Designing a minibinder against a Methanobrevibacter DUF4325 protein

The target is a DUF4325 domain-containing protein from Methanobrevibacter, or possibly one domain of it.

Target sequence: MKTIIIKDLINHSLESNFAAYELFDVINQCPEEDIIIDFTDVTFISRSFAQAYFSKKIKCGKNINEINLSGEAKDFFNTIRRNFE

Starting binder: NPLRYKPKTREELERYARLLDRYGKEAEAGIRELEREGLELTEDDKRRYFEGFRRSILYGESEAQIRRDVRNGKAWLRRRALRRQ

Modelled complex:
Amino acid sequence: MKTIIIKDLINHSLESNFAAYELFDVINQCPEEDIIIDFTDVTFISRSFAQAYFSKKIKCGKNINEINLSGEAKDFFNTIRRNFE
Amino acid sequence: NPLRYKPKTREELERYARLLDRYGKEAEAGIRELEREGLELTEDDKRRYFEGFRRSILYGESEAQIRRDVRNGKAWLRRRALRRQ
């Protein structure tokens, strides 16, 4: 199991689909099959990031779980998630 | 993908074409700048960079978001090239 603290890897504000590219570059380098993405202190998620994130998650094949997302960012992220289910 | 925004009006198509041309030229200039710095960029990474901001244009994102994608994509390209060195 590998935990990635996305604020430390990227930023508190997820502004771009390229942030999702960077995240999945890291995920794909991990030997672990179980990945936790910790969204602690993330305050903003762009539509561009969310769409790229779920598009890549679907293709990744690893067990990826998101934790500690809250507030409006969580609601928005979940709205985009439903488009990929 | 049924979730992709597609331009429907003449104005939307004209905006789409203008943004693709403008930001495609900026992306090409950015790639040439990185290569002048001595970085080796793979064709696959270049293709992914163009795909990334073009998706934001196709989804109807704001021009501010598209500018962020072009900037952040260039930074992502740089990081990938440096990891290979």

All structures and binding effects described here, however plausible, are computed rather than measured.

1. Problem: Would Arg48Glu make the binder better? Solution: Probably, yes. The starting design has no reliable pose, whereas Glu48, in binder helix 2, forms a salt bridge with target Lys56. An acid plausibly suits this lysine better than another positive charge does. This mutant becomes the incumbent, the design on which further replacements are made.

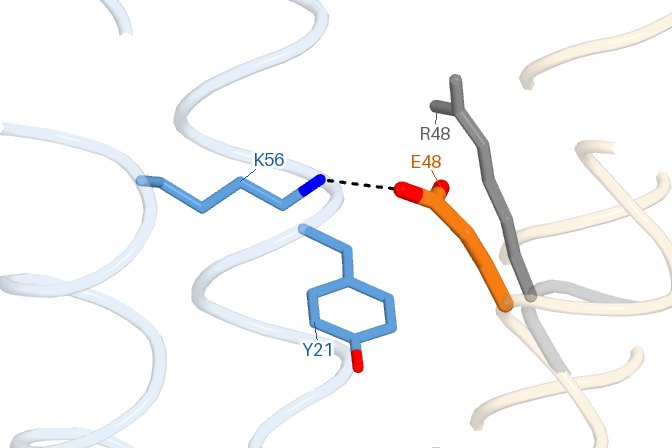
Arg48Glu near target Tyr21 and Lys56, with the old side chain gray, the new one orange and target residues blue. Here and below, any dashes link polar atoms that lie close in one sampled model; the description keeps to bonds found in a majority of the models.

2. Problem: Suppose someone swaps in Tyr49Trp + Glu61Asp + Arg83Gly. Is that an upgrade for binding? Solution: No, a predicted downgrade. In the incumbent, Tyr49 rests against target Phe18, loop residue Glu61 hydrogen-bonds to target Ser48, and Arg83 pairs with target Glu22 and Asp25. The mutant cannot be placed with confidence, and no single replacement can be blamed.

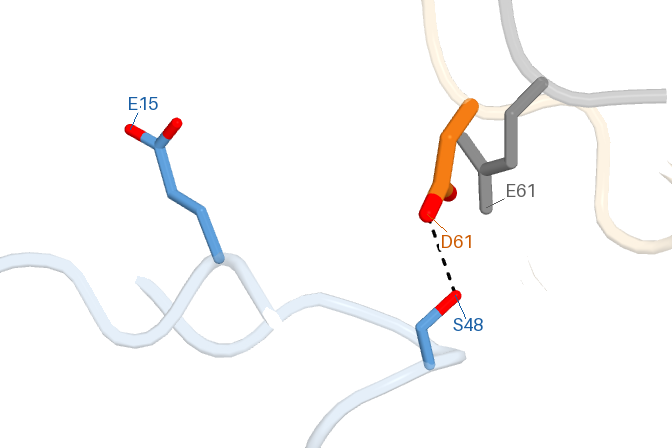
Glu61Asp with target Glu15 and Ser48.

3. Problem: What consequence does Trp76Asn have for binding? Solution: Predicted binding becomes much weaker. Trp76, in binder helix 3, lies against target Phe18, Tyr21 and Glu22 and hydrogen-bonds to Asp25. Asparagine is probably too small and polar to cover that surface, and the mutant has no convincing pose.

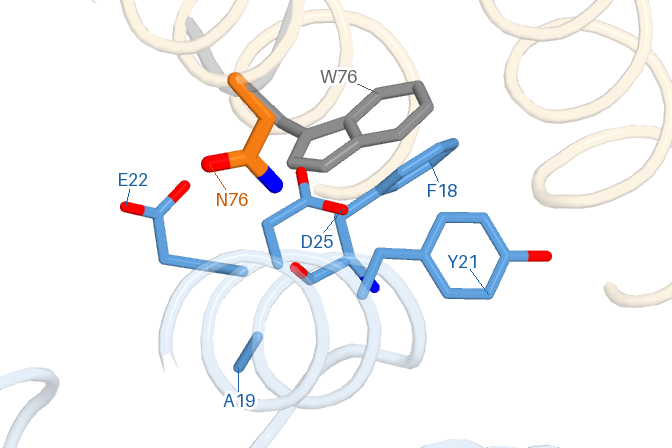
Trp76Asn laid onto the incumbent's pose, with target Phe18, Tyr21, Glu22 and Asp25.

4. Problem: Does Arg79Glu improve binding, or is it a liability? Solution: It is predicted to be a serious liability. Arg79, in binder helix 3, forms a salt bridge with target Glu22. Reversing the charge likely turns attraction into repulsion, and the binding mode becomes uncertain.

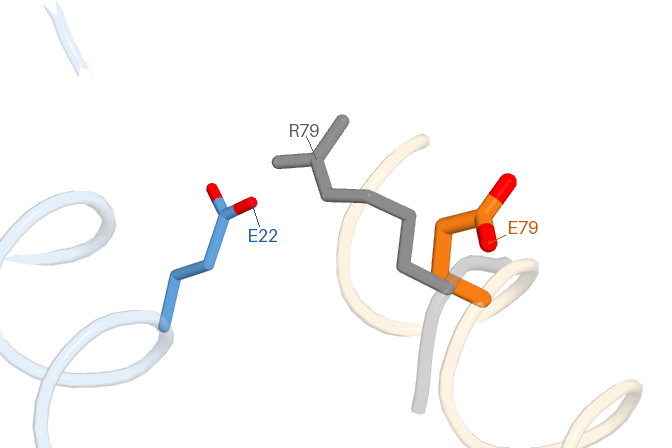
Arg79Glu with target Glu22.

5. Problem: Is Phe53Val harmful or helpful? Solution: Very helpful, by prediction. Phe53, in binder helix 2, only grazes target Phe18, while the smaller valine packs against it. Binder Gln65 also gains contact with target Ser48, and binder Asp69 with target Asn17 and Ser48, so shedding bulk may let the helices seat better. This mutant is the new incumbent.

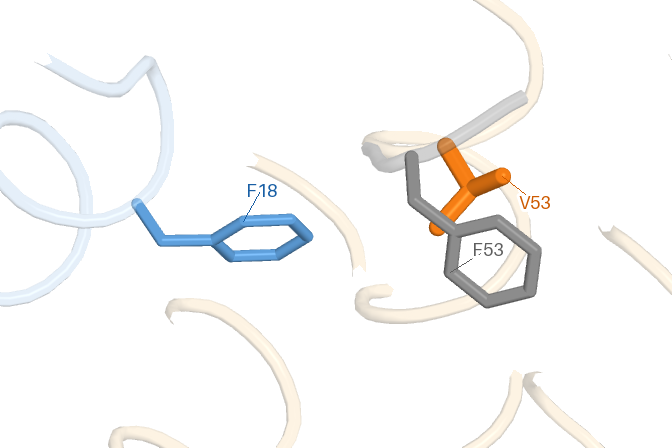
Phe53Val with target Phe18.

6. Problem: Does Glu61Leu + Asp69Phe + Gly73Val leave binding intact? Solution: No, it badly impairs modelled binding. The incumbent's Glu61 now pairs with target Arg47. In its helix 3, Asp69 hydrogen-bonds to target Ser16 and Ser48, and Gly73 skims target Phe18. Hydrophobic side chains cannot supply those polar bonds, which may help explain why no dependable pose emerges.

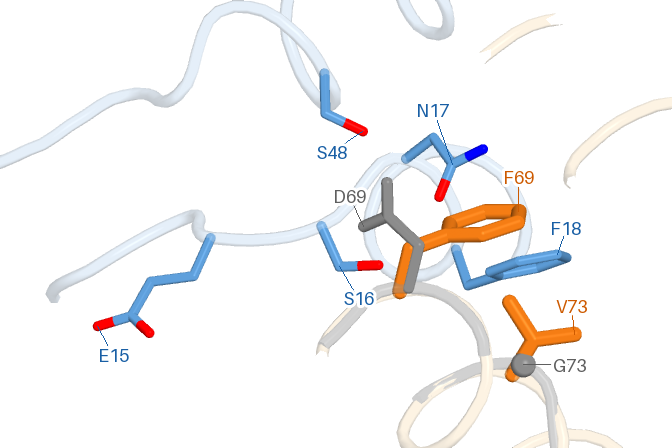
Asp69Phe + Gly73Val laid onto the incumbent's pose, with target Ser16, Asn17, Phe18 and Ser48.

7. Problem: Would Asn72Ala make the binder better? Solution: Probably, yes. Asn72, in binder helix 3, sits against target Ser16, while alanine only brushes Ser16 and Phe18. The contacts do not explain the gain, though alanine's preference for helices might. The mutant takes over as incumbent.

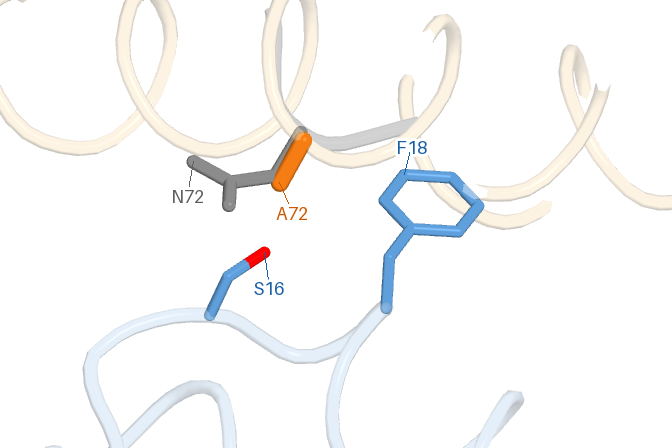
Asn72Ala with target Ser16 and Phe18.

8. Problem: Suppose someone swaps in Ala72Phe. Is that an upgrade? Solution: No, the prediction is more of a wash. The ring packs against target Glu15 and Ser16, where alanine makes little contact, but it may gain little from such polar partners. The incumbent keeps Ala72.

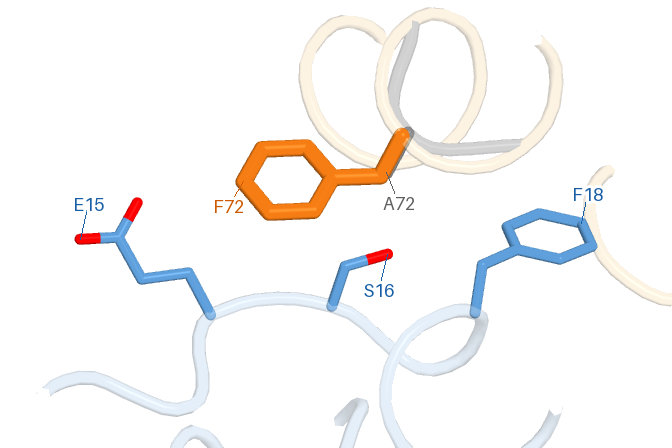
Ala72Phe with target Glu15, Ser16 and Phe18.

9. Problem: What does Gln65Met do to binding? Solution: Binding is expected to weaken. Gln65, in binder helix 3, hydrogen-bonds to the backbone of target Glu15 and leans on Ser48. Methionine lacks the amide and merely grazes target Ser46. Contacts also shift elsewhere: binder Arg68 gains a salt bridge to target Glu15, for example, while binder Arg83 loses one to target Glu22.

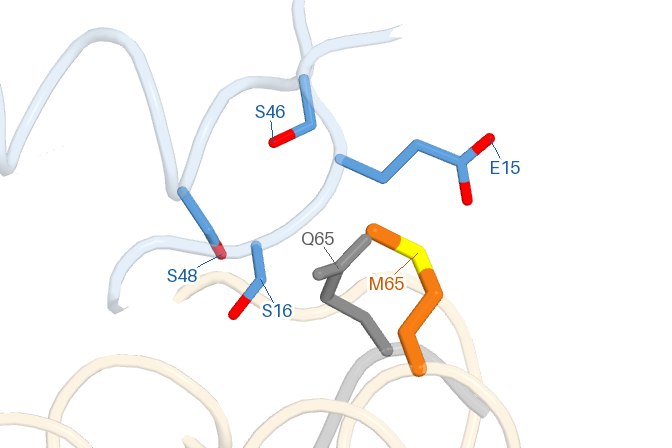
Gln65Met with target Glu15, Ser46 and Ser48.

10. Problem: Does Arg4Lys + Asp21Glu + Tyr59Gln improve binding, or is it a liability? Solution: It improves predicted binding. Binder positions 4, in a loop, and 21, in helix 1, have no lasting target contact before or after. Gln59, in helix 2, keeps tyrosine's backbone hydrogen bond to target Arg47 and its packing against target Gln51. Binder Asp69 gains packing against target Ser16, but the cause of the improvement is unclear. All three replacements join the incumbent.

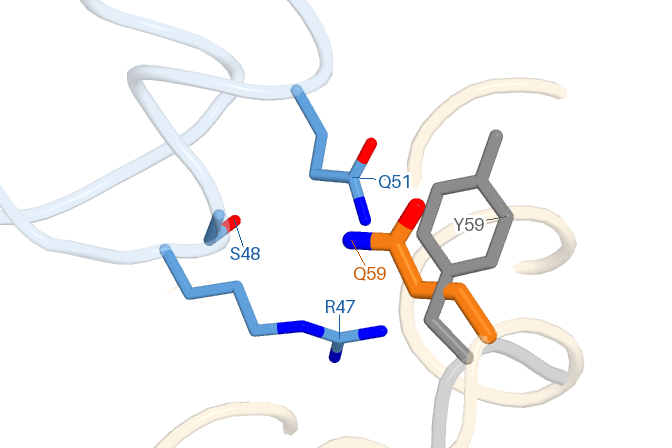
Tyr59Gln with target Arg47, Ser48 and Gln51.

11. Problem: Is Glu61Met + Arg68Lys + Asp69Ser harmful or helpful? Solution: Very harmful, according to the model. Met61 loses the salt bridge to target Arg47, Ser69 loses the hydrogen bonds to target Ser16 and Ser48, and binder Gln65 lets go of target Glu15 and Ser48. A new salt bridge from Lys68, in helix 3, to target Glu15 apparently cannot compensate.

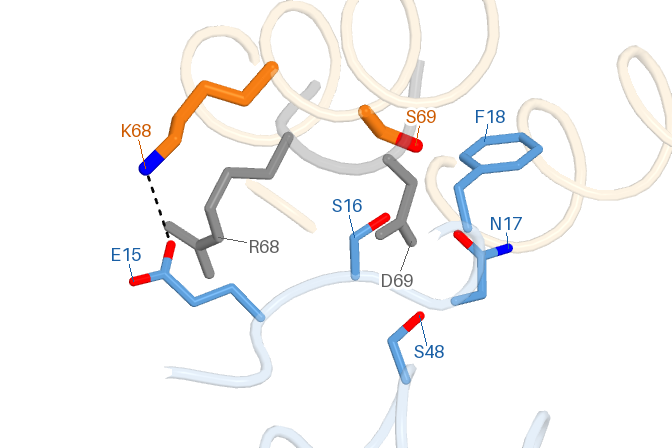
Arg68Lys + Asp69Ser with target Glu15, Ser16, Asn17, Phe18 and Ser48.

12. Problem: Does Ala72Ile leave binding intact? Solution: No, computed binding suffers greatly. Isoleucine presses on target Ser16, and binder Gln59 and Glu61 gain hydrogen bonds to target Ser48. However, binder Gln65 loses its packing against that serine, as does binder Asp69 against target Ser16 and Asn17. Since the larger phenylalanine is tolerated, branching next to the backbone is a likelier cause than size.

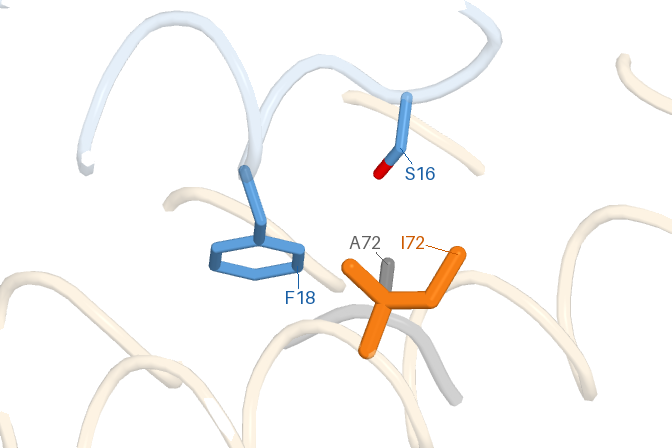
Ala72Ile with target Ser16 and Phe18.

13. Problem: Would Gly73Leu make the binder better? Solution: Probably not; it looks far worse. Binder Gly73 lightly touches target Phe18, and with leucine there is no trustworthy pose. Having no side chain, glycine may leave room that the target's ring needs.

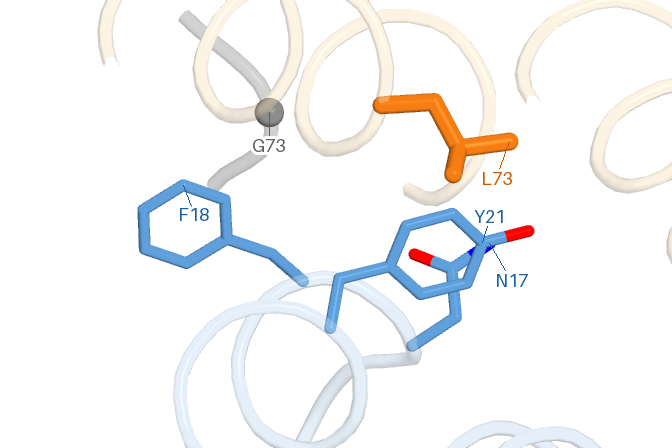
Gly73Leu with target Asn17, Phe18 and Tyr21.

14. Problem: Suppose someone swaps in Asp69Glu. Is that an upgrade? Solution: No, a steep predicted downgrade. Glutamate keeps a hydrogen bond to target Ser16 and reaches the backbone of Asn17, but gives up the bond to Ser48 and the packing against Asn17 and Phe18. Although new hydrogen bonds appear elsewhere, binder Val53 and Gln65 both lose packing. The charge is unchanged, so side-chain length seems to matter.

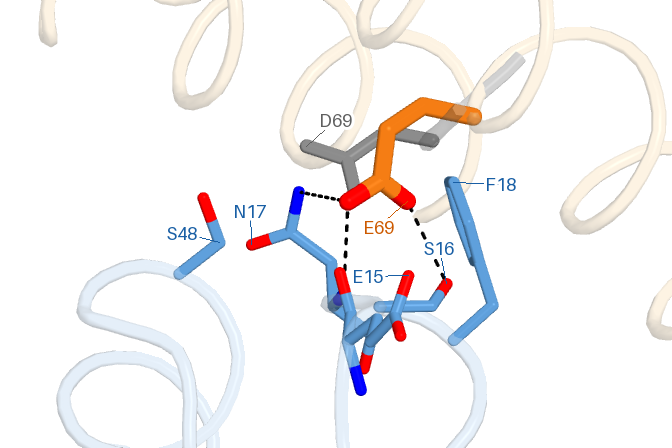
Asp69Glu with target Ser16, Asn17, Phe18 and Ser48.

15. Problem: What consequence does Gly73Val have on its own? Solution: Predicted binding becomes much weaker. Glycine's light contact with target Phe18 again gives way to an uncertain pose, which supports the idea of a tight space. This replacement could be enough to account for mutant 6, though that does not clear the other two.

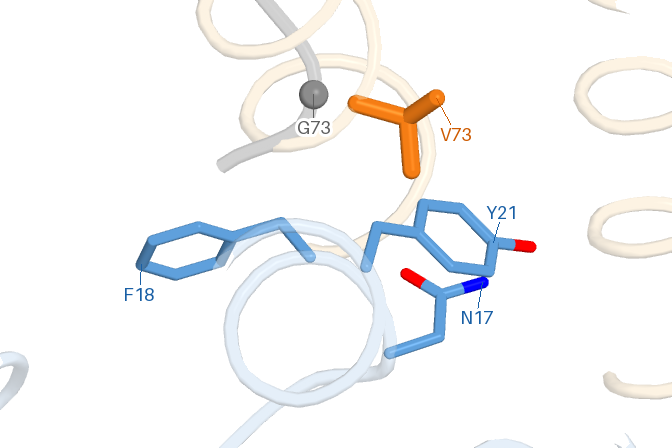
Gly73Val with target Asn17, Phe18 and Tyr21.

16. Problem: Does Gln65Leu improve binding, or is it a liability? Solution: It is a major liability in the model. Leucine holds neither the backbone of target Glu15 nor Ser48, and binder Asp69 loses its packing against target Asn17. New contact between binder Arg80 and target Asp25 does not offset this. Together with methionine, the result suggests that position 65 needs its polar amide.

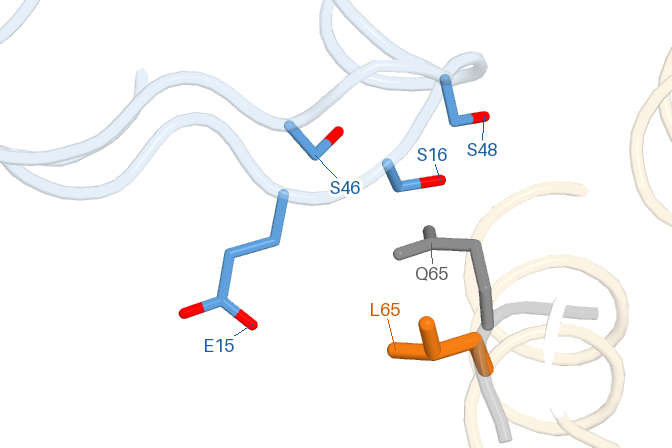
Gln65Leu with target Glu15, Ser16, Ser46 and Ser48.

17. Problem: Is Asn1Arg + Ala72Leu + Arg79Trp harmful or helpful? Solution: Very harmful, by prediction. At the binder's tip, Arg1 exchanges a faint contact with target Asn83 for packing against Phe84. Leu72 meets target Ser16, while binder Asp69 loses packing there and at Asn17. Trp79 lies against target Glu22 and Asp25, but the salt bridges from binder positions 79 and 83 to Glu22 disappear. These losses plausibly hurt, though the replacements' effects cannot be separated.

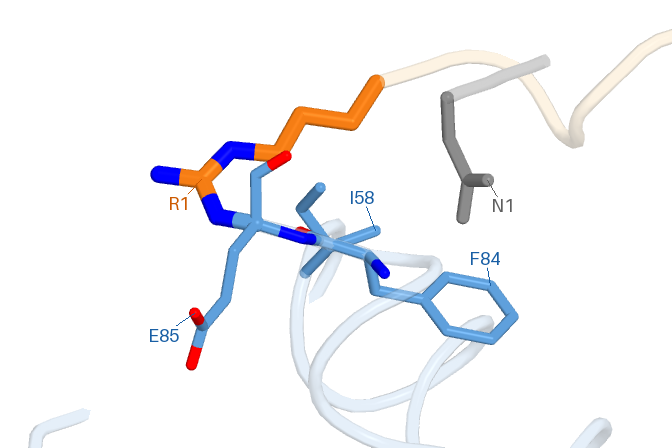
Asn1Arg, with the old binder laid onto the new pose, near target Ile58, Phe84 and Glu85.

18. Problem: Does Ala72Thr leave binding intact? Solution: No, it is expected to impair binding. Threonine makes fuller contact with target Ser16 and Phe18, but binder Asp69 stops packing against Ser16. Like isoleucine, threonine branches next to the backbone, which may strain the helix or disturb its neighbors.

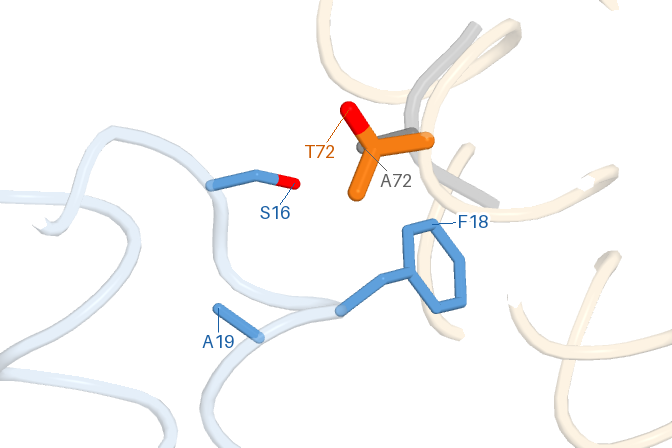
Ala72Thr with target Ser16, Phe18 and Ala19.

The best design overall is mutant 10, which carries Arg4Lys + Asp21Glu + Arg48Glu + Phe53Val + Tyr59Gln + Asn72Ala. It ranks far above the start and has a confidently predicted interface.

Final binder: NPLKYKPKTREELERYARLLERYGKEAEAGIRELEREGLELTEDDKREYFEGVRRSILQGESEAQIRRDVRAGKAWLRRRALRRQ

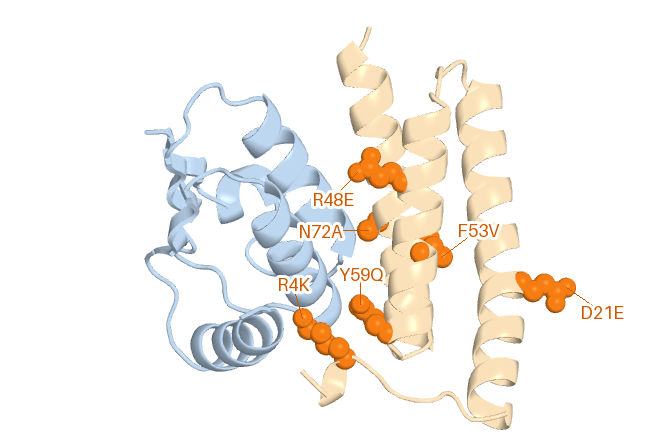
The final complex, with the target pale blue, the binder pale orange and side chains that differ from the start as orange spheres.

The predictions favor a binder that fits closely around target Phe18, using aromatic Tyr49 and Trp76, compact Val53 and a space-saving glycine at 73. Beside that patch, they favor precise polar contacts: the short acid Asp69 for target Ser16 and Ser48, and the amide of Gln65 for the backbone of target Glu15. Charges should complement the target's, with binder Glu48 and Glu61 facing target Lys56 and Arg47, and binder Arg79, Arg80 and Arg83 facing target Glu22 and Asp25.

Alanine suffices at binder position 72, where isoleucine and threonine fare poorly. The predictions also argue against phenylalanine at 53, hydrophobic side chains at 65, a longer acid at 69, added bulk at 73, a small polar residue at 76 and a negative charge at 79.